Student: What is the target here, and where on it does the binder sit?

Tutor: The target is BetI, a bacterial transcriptional regulator that represses genes for making the protectant glycine betaine. The binder is a 65-residue minibinder built from two helices. Here are the two sequences.

Student: I have them as follows.
Target, BetI: MRRSSEETKAVILAAARERFGTSGFQAATIRAIAADAGIDPAMVMRYYGNKDKLFAAAVEFDLRFPSLEGADRDELGGLLVRHFLERWEGDEALVILLRSSATNDEAAQRMREIFGTQLQPLVASLVPASEARVRAGLIATQILGMAVCRFVLRLQPVVEMTRDEVVEWLGPTIQRYLGPAG
Starting binder: SYERLLRALLRIYARRLRRQARKIRRAEARGAGDGEIHQLRAQYRSIAREQGEAIEIIRRSRARQ

Tutor: The site is mostly helical. One target helix offers Glu6, Glu7, Ala10, Val11, Ala14, Ala15, Glu18 and Thr22, so small greasy residues lie among acids. Beyond it are Asp36 and Ala37, then Glu89, Gly90, Glu92 and Val95, and finally Arg154, Val159 and Glu160. Remember that the structures and the binding effects are all computed; they may be plausible, but nothing here has been measured.

Student: The starting design is the first baseline, then. Its helix 2 carries Ile57. What does phenylalanine in place of Ile57 do?

Tutor: Predicted affinity is about the same, so the baseline stays. Ile57 packs against the target's Glu6, Glu7 and Ala10, and Phe57 covers the same three. Both side chains are large and nonpolar, which probably explains why they are interchangeable here. Some contacts shift elsewhere: the binder's Tyr2 gains Glu7, while Ser46 loses its hydrogen bond to the backbone of Gly90.

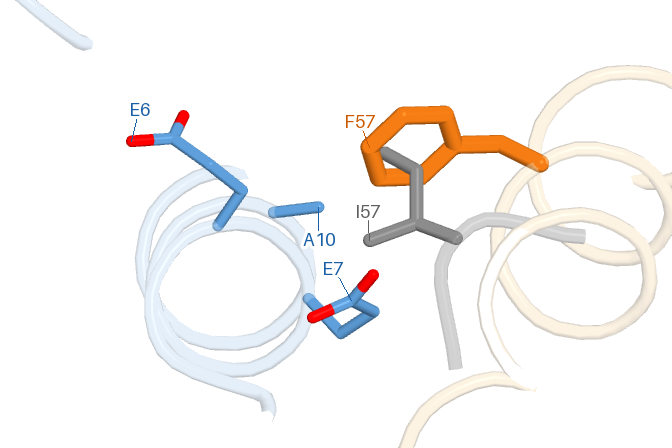
Phenylalanine (orange) in place of Ile57 (gray) on the binder, with the target's Glu6, Glu7 and Ala10 in blue. Dashes in these pictures mark polar contacts in a single prediction; the text follows the consensus of the predictions, so the two can differ.

Student: Next, methionine in place of Arg16, on helix 1.

Tutor: This replacement is strongly disfavored by the calculation, and the baseline is unchanged. Arg16 lies against the target's Glu18 and forms a salt bridge with Glu92. Met16 still touches Glu18 but has no charge to offer Glu92. The likely reason is that lost charge, in a spot with two acids.

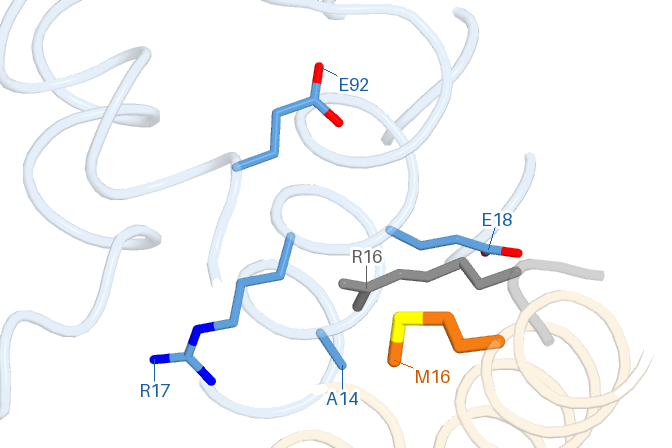
Methionine in place of Arg16, with the target's Ala14, Arg17, Glu18 and Glu92.

Student: What about leucine in place of Ala42, on helix 2?

Tutor: It is predicted to destabilize the complex, so the baseline holds. Ala42 rests on the target's Glu89, and Leu42 touches that same residue and no other. Perhaps the extra nonpolar bulk is poorly matched to a charged neighbor.

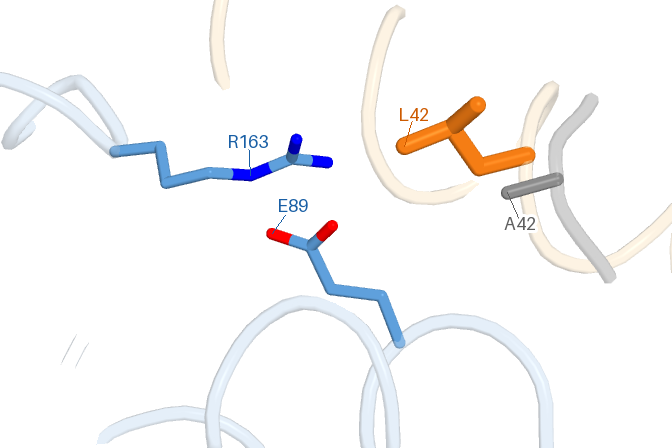
Leucine in place of Ala42, with the target's Glu89 and Arg163.

Student: The next mutant has four replacements: histidine in place of Tyr13, isoleucine in place of Arg15, tyrosine in place of Arg19, and glutamate in place of Gln65.

Tutor: The modelled interface deteriorates badly, and the baseline stays. In the baseline, Tyr13 packs on the target's Ala14, Arg15 and Arg19 both pair with Glu18, and Arg19 also covers Thr22; Gln65 has no steady contact. For the mutant, the prediction never settles on a reliable docked arrangement, so there are no new contacts to read. Losing two positive charges near Glu18 may well matter, but the four changes can't be separated.

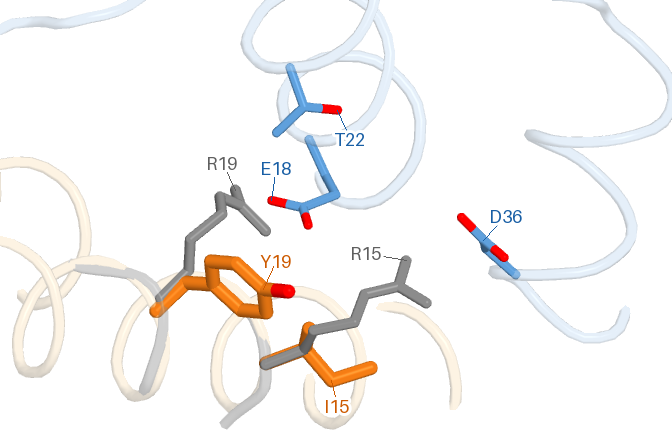
Tyrosine in place of Arg19 and isoleucine in place of Arg15, laid onto the earlier design's pose, with the target's Glu18, Thr22 and Asp36.

Student: Now a single replacement in the middle of helix 1: serine in place of Ile12.

Tutor: Predicted affinity is far lower, and the baseline is kept. Ile12 sits on the target's Ala14 and Ala15. With Ser12, the model no longer places the binder with any confidence. A small polar side chain probably can't replace the nonpolar contact that isoleucine makes with the two alanines.

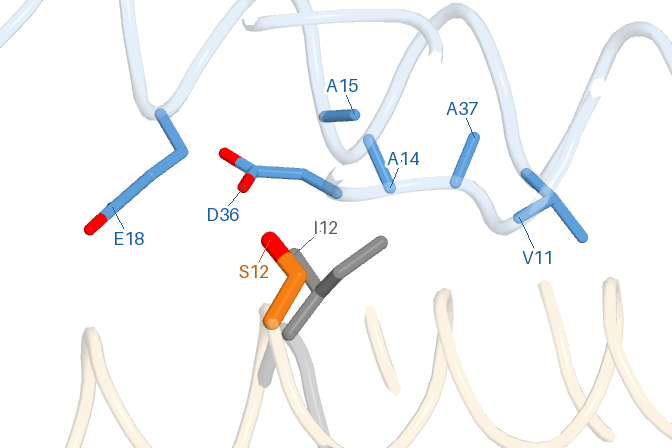
Serine in place of Ile12, laid onto the earlier design's pose, with the target's Val11, Ala14, Ala15, Glu18, Asp36 and Ala37.

Student: On helix 2, suppose aspartate takes the place of Glu36 and arginine the place of Gln43.

Tutor: That pair is disfavored by the calculation, so the baseline remains. Neither position holds a steady target contact before or after the change, so the contacts don't explain the drop, and neither replacement can be singled out.

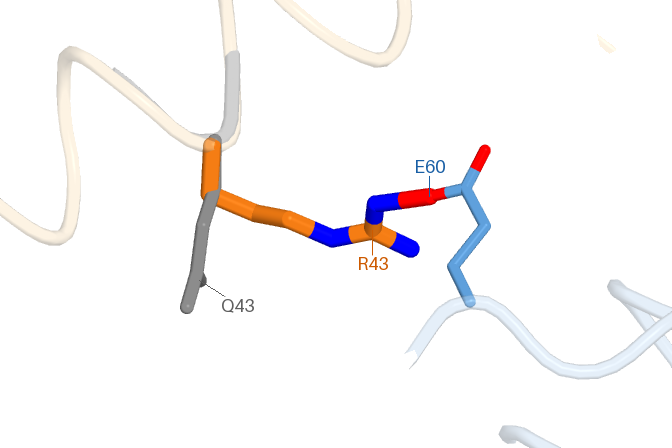
Arginine in place of Gln43, with the old binder laid onto the new pose and the target's Glu60 shown.

Student: Another helix 2 mutant keeps arginine in place of Gln43, without the aspartate, and adds alanine in place of Ile47, phenylalanine in place of Ile57 and alanine in place of Ser61.

Tutor: This one is predicted to stabilize the complex, and it becomes the new baseline. Arg43 now lies against the target's Glu89, a sensible partner for a positive charge. Ala47 gives up only a marginal touch on Glu92. Phe57 keeps Glu6, Glu7 and Ala10, while Ala61 still packs on Glu7 but loses serine's hydrogen bond to it. On helix 1, Arg19 takes over the salt bridge with Glu92 that Arg16 had. The gain belongs to the set, though phenylalanine alone made no real difference earlier.

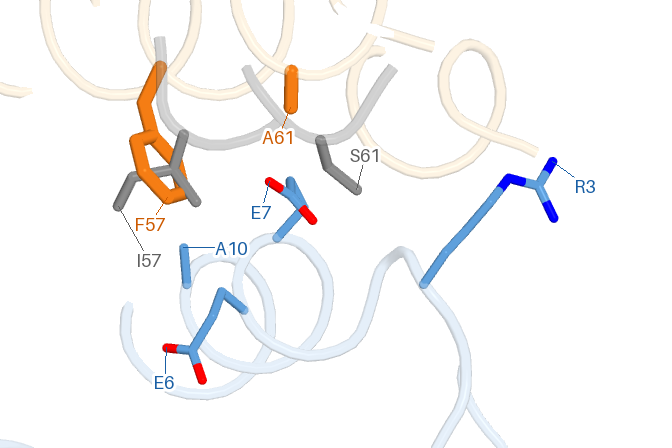
Phenylalanine in place of Ile57 and alanine in place of Ser61, with the target's Arg3, Glu6, Glu7 and Ala10.

Student: With that baseline, what does aspartate in place of Glu36 do on its own?

Tutor: The modelled interface improves, and this mutant is the baseline from here on. Glu36 packs on the target's Val159 with its negative charge close to that of Glu160. Asp36 instead forms a salt bridge with Arg154, and its backbone hydrogen-bonds to Glu160. Nearby, Gly35 also makes a backbone hydrogen bond to Glu160, and His38 gains one to Glu89. Trading a like-charge neighbor for an opposite one is a plausible cause. The same replacement was part of a losing pair before, so its effect seems to depend on the rest of the design.

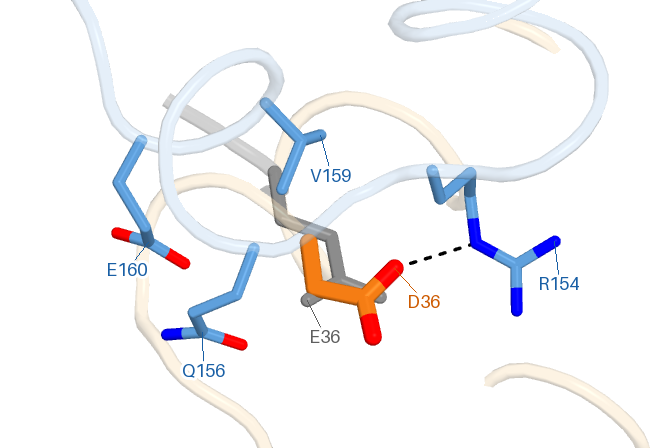
Aspartate in place of Glu36, with the target's Arg154, Gln156, Val159 and Glu160.

Student: Further along helix 2, consider arginine in place of Glu50.

Tutor: Predicted affinity is lower, and the baseline is retained. Glu50 has a salt bridge with the target's Arg17. Arg50 finds a new one with Asp91, but it also sits near the target's Arg64 and Arg87, which carry the same charge. That repulsion may outweigh the new pairing. Tyr13 also loses Ala14, and Arg16 loses Glu18.

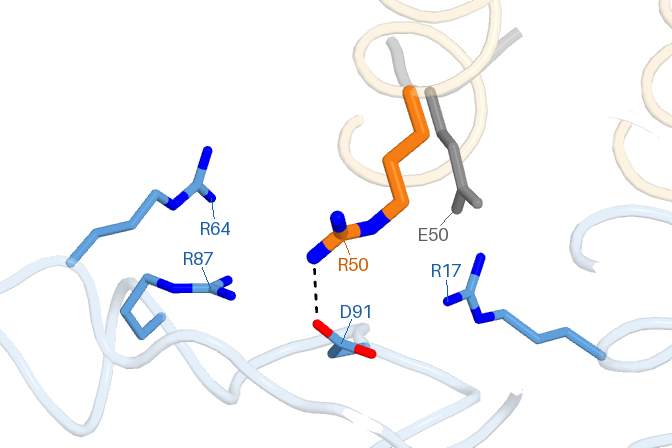
Arginine in place of Glu50, with the target's Arg17, Arg64, Arg87 and Asp91.

Student: Next come two replacements on helix 2: glycine in place of Ser46, and isoleucine back in place of Phe57.

Tutor: The pair is favored by the calculation, and it sets a new baseline. Ser46 packs on the target's Gly90 and hydrogen-bonds to its backbone; Gly46 hardly reaches it. Ile57 meets the same Glu6, Glu7 and Ala10 as Phe57 did. Arg19 loses its salt bridge with Glu92, too. The contacts listed don't explain the improvement, and the two changes aren't tested apart.

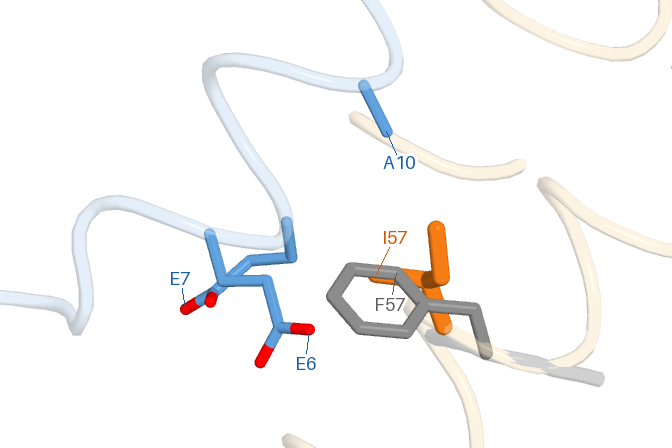
Isoleucine in place of Phe57, with the target's Glu6, Glu7 and Ala10.

Student: What if alanine replaces Leu5 on helix 1 and methionine replaces Arg43 on helix 2?

Tutor: Together they are predicted to destabilize the complex, so the baseline stands. Leu5 packs on the target's Glu7, Thr8 and Val11, and Ala5 only grazes Glu7 and Val11. Arg43 packs on Gly90 and Val95 and pairs with Glu92; Met43 still covers that area but can't form the salt bridge. Less nonpolar surface at one end and a lost charge at the other could each contribute, in unknown shares.

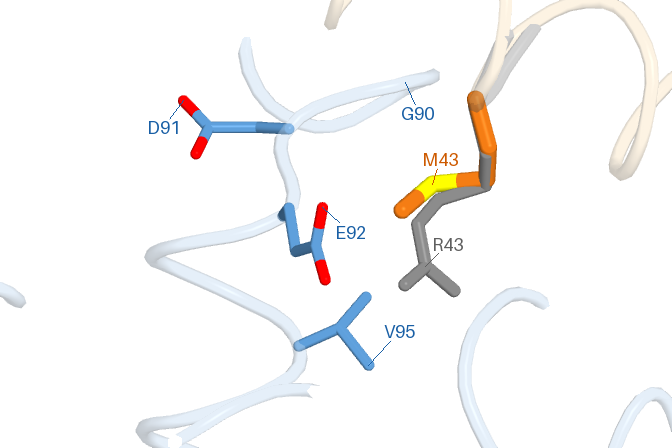
Methionine in place of Arg43, with the target's Gly90, Asp91, Glu92 and Val95.

Student: Here is a wider mutant: glutamate in place of Ser1, leucine in place of Arg11, asparagine in place of Asp34, and glutamine in place of Gly35.

Tutor: Predicted affinity falls sharply, and the baseline does not move. Ser1 has no steady contact before or after, while Arg11 and Asp34 lose only faint touches on the target's Asp36 and Glu160. Gly35 loses its backbone hydrogen bond to Glu160, although Gln35 packs on Glu160 and Thr162. The binder's Asp36 also loses its packing on Arg154 and its own backbone hydrogen bond to Glu160. Disturbance around the start of helix 2 is a reasonable suspect, but no single change can be blamed.

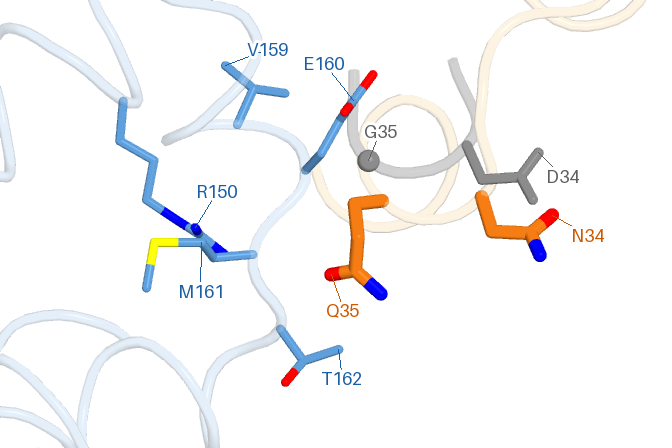
Glutamine in place of Gly35 and asparagine in place of Asp34, with the target's Arg150, Val159, Glu160, Met161 and Thr162.

Student: Next, tryptophan in place of Tyr2 and glutamate in place of Leu9 on helix 1, with glutamate in place of Ala42 and arginine in place of Glu50 on helix 2.

Tutor: The calculation strongly disfavors this mutant, leaving the baseline as it was. Tyr2 packs on the target's Glu7, Leu9 on Val11 and Ala42 on Glu89, while Glu50 barely meets Arg17 and Glu92. The mutant has no trustworthy docked position. Putting a negative charge against Val11 and another against Glu89 looks unfavorable, but the set can't be split.

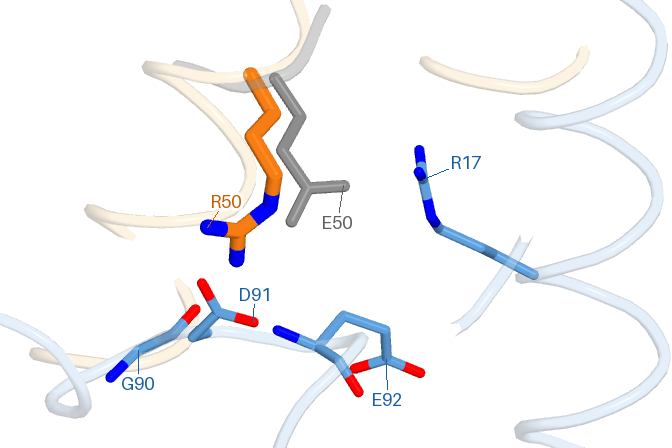
Arginine in place of Glu50, laid onto the earlier design's pose, with the target's Arg17, Gly90, Asp91 and Glu92.

Student: Then two arginines change: histidine in place of Arg15 on helix 1, and histidine in place of Arg64 on helix 2.

Tutor: The modelled interface deteriorates severely, and the baseline stays put. Arg15 forms salt bridges with the target's Glu18 and Asp36, and Arg64 forms one with Glu6. With both histidines, the predicted docking is no longer dependable. Histidine is often uncharged at neutral pH, so weaker pairing with these acids is a likely factor, though the pair doesn't show which position matters more.

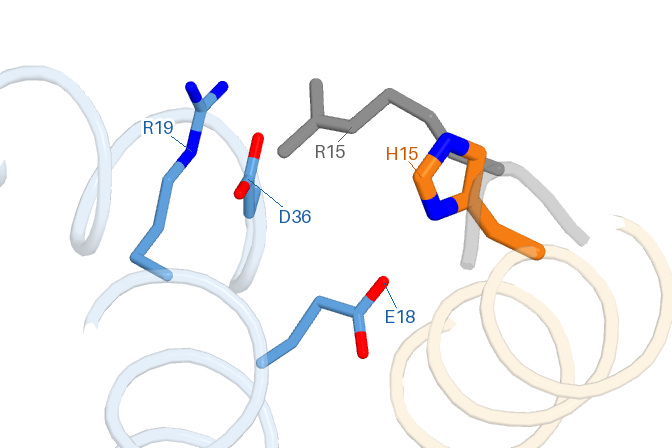
Histidine in place of Arg15, with the target's Glu18, Arg19 and Asp36.

Student: And asparagine in place of Leu40 with lysine in place of Arg64, both on helix 2?

Tutor: Predicted affinity is essentially unchanged, so the baseline is kept. Leu40 packs on the target's Arg154, which Asn40 scarcely touches, and Lys64 loses the salt bridge with Glu6. Meanwhile Tyr2 gains a hydrogen bond to Glu7, and Gln39 now packs on Arg154. These gains may offset the losses.

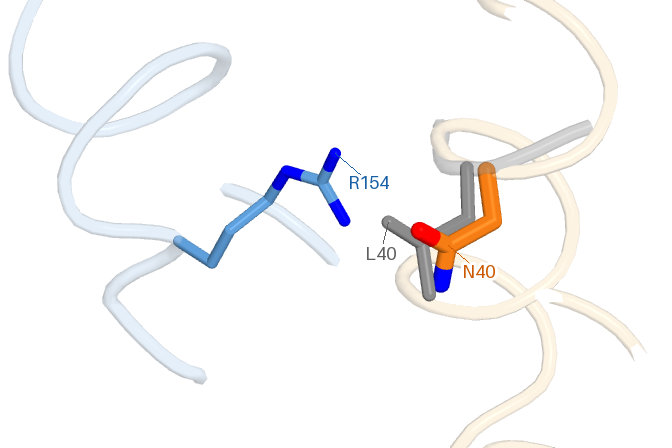
Asparagine in place of Leu40, with the target's Arg154.

Student: So which design comes out on top?

Tutor: It is the baseline set by glycine at 46 and isoleucine at 57. It differs from the start by Asp36, Arg43, Gly46, Ala47 and Ala61, and its predicted affinity is far higher than the starting design's.
Final binder: SYERLLRALLRIYARRLRRQARKIRRAEARGAGDGDIHQLRARYRGAAREQGEAIEIIRRARARQ

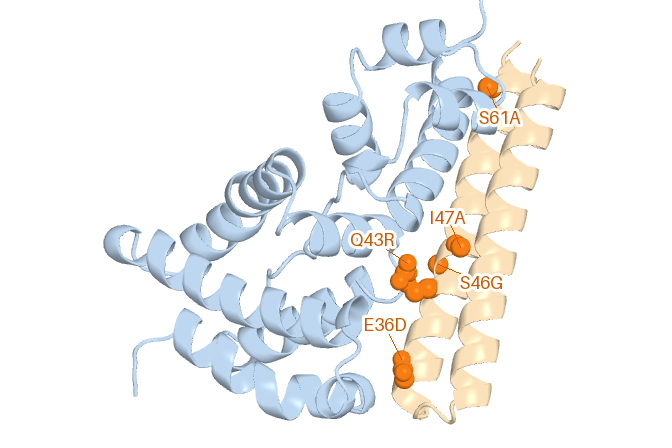
The whole final complex, with the target in pale blue, the binder in pale orange, and the side chains that differ from the start as orange spheres.

Student: What does this target want from a binder?

Tutor: The predictions favor a nonpolar strip on helix 1 flanked by positive charges. Ile12 is the clearest nonpolar position: it faces Ala14 and Ala15, and serine there is heavily penalized. Leu5 and Leu9, near Val11, probably want to stay nonpolar too, but they were changed only alongside others. At 57, isoleucine and phenylalanine both serve.

Arg16, near Glu18 and Glu92, should keep its positive charge. Arg15 likely should as well, since both mutants that lose it fail, though each carries other changes. Arg43 suits the acids around Glu89 and Glu92, but its results depend on its companions. Position 64 seems to accept lysine, at least beside asparagine at 40.

On helix 2, Asp36 pairs well with Arg154 in the improved design, though not in the starting one. Position 42 favors small alanine against Glu89, and Glu50 is better left negative, near Arg17.

As for what to avoid, the predictions speak against a polar side chain on the alanine patch, extra bulk against Glu89, and a positive charge at 50, near the target's Arg64 and Arg87. They also advise caution about changing Asp34 and Gly35 together.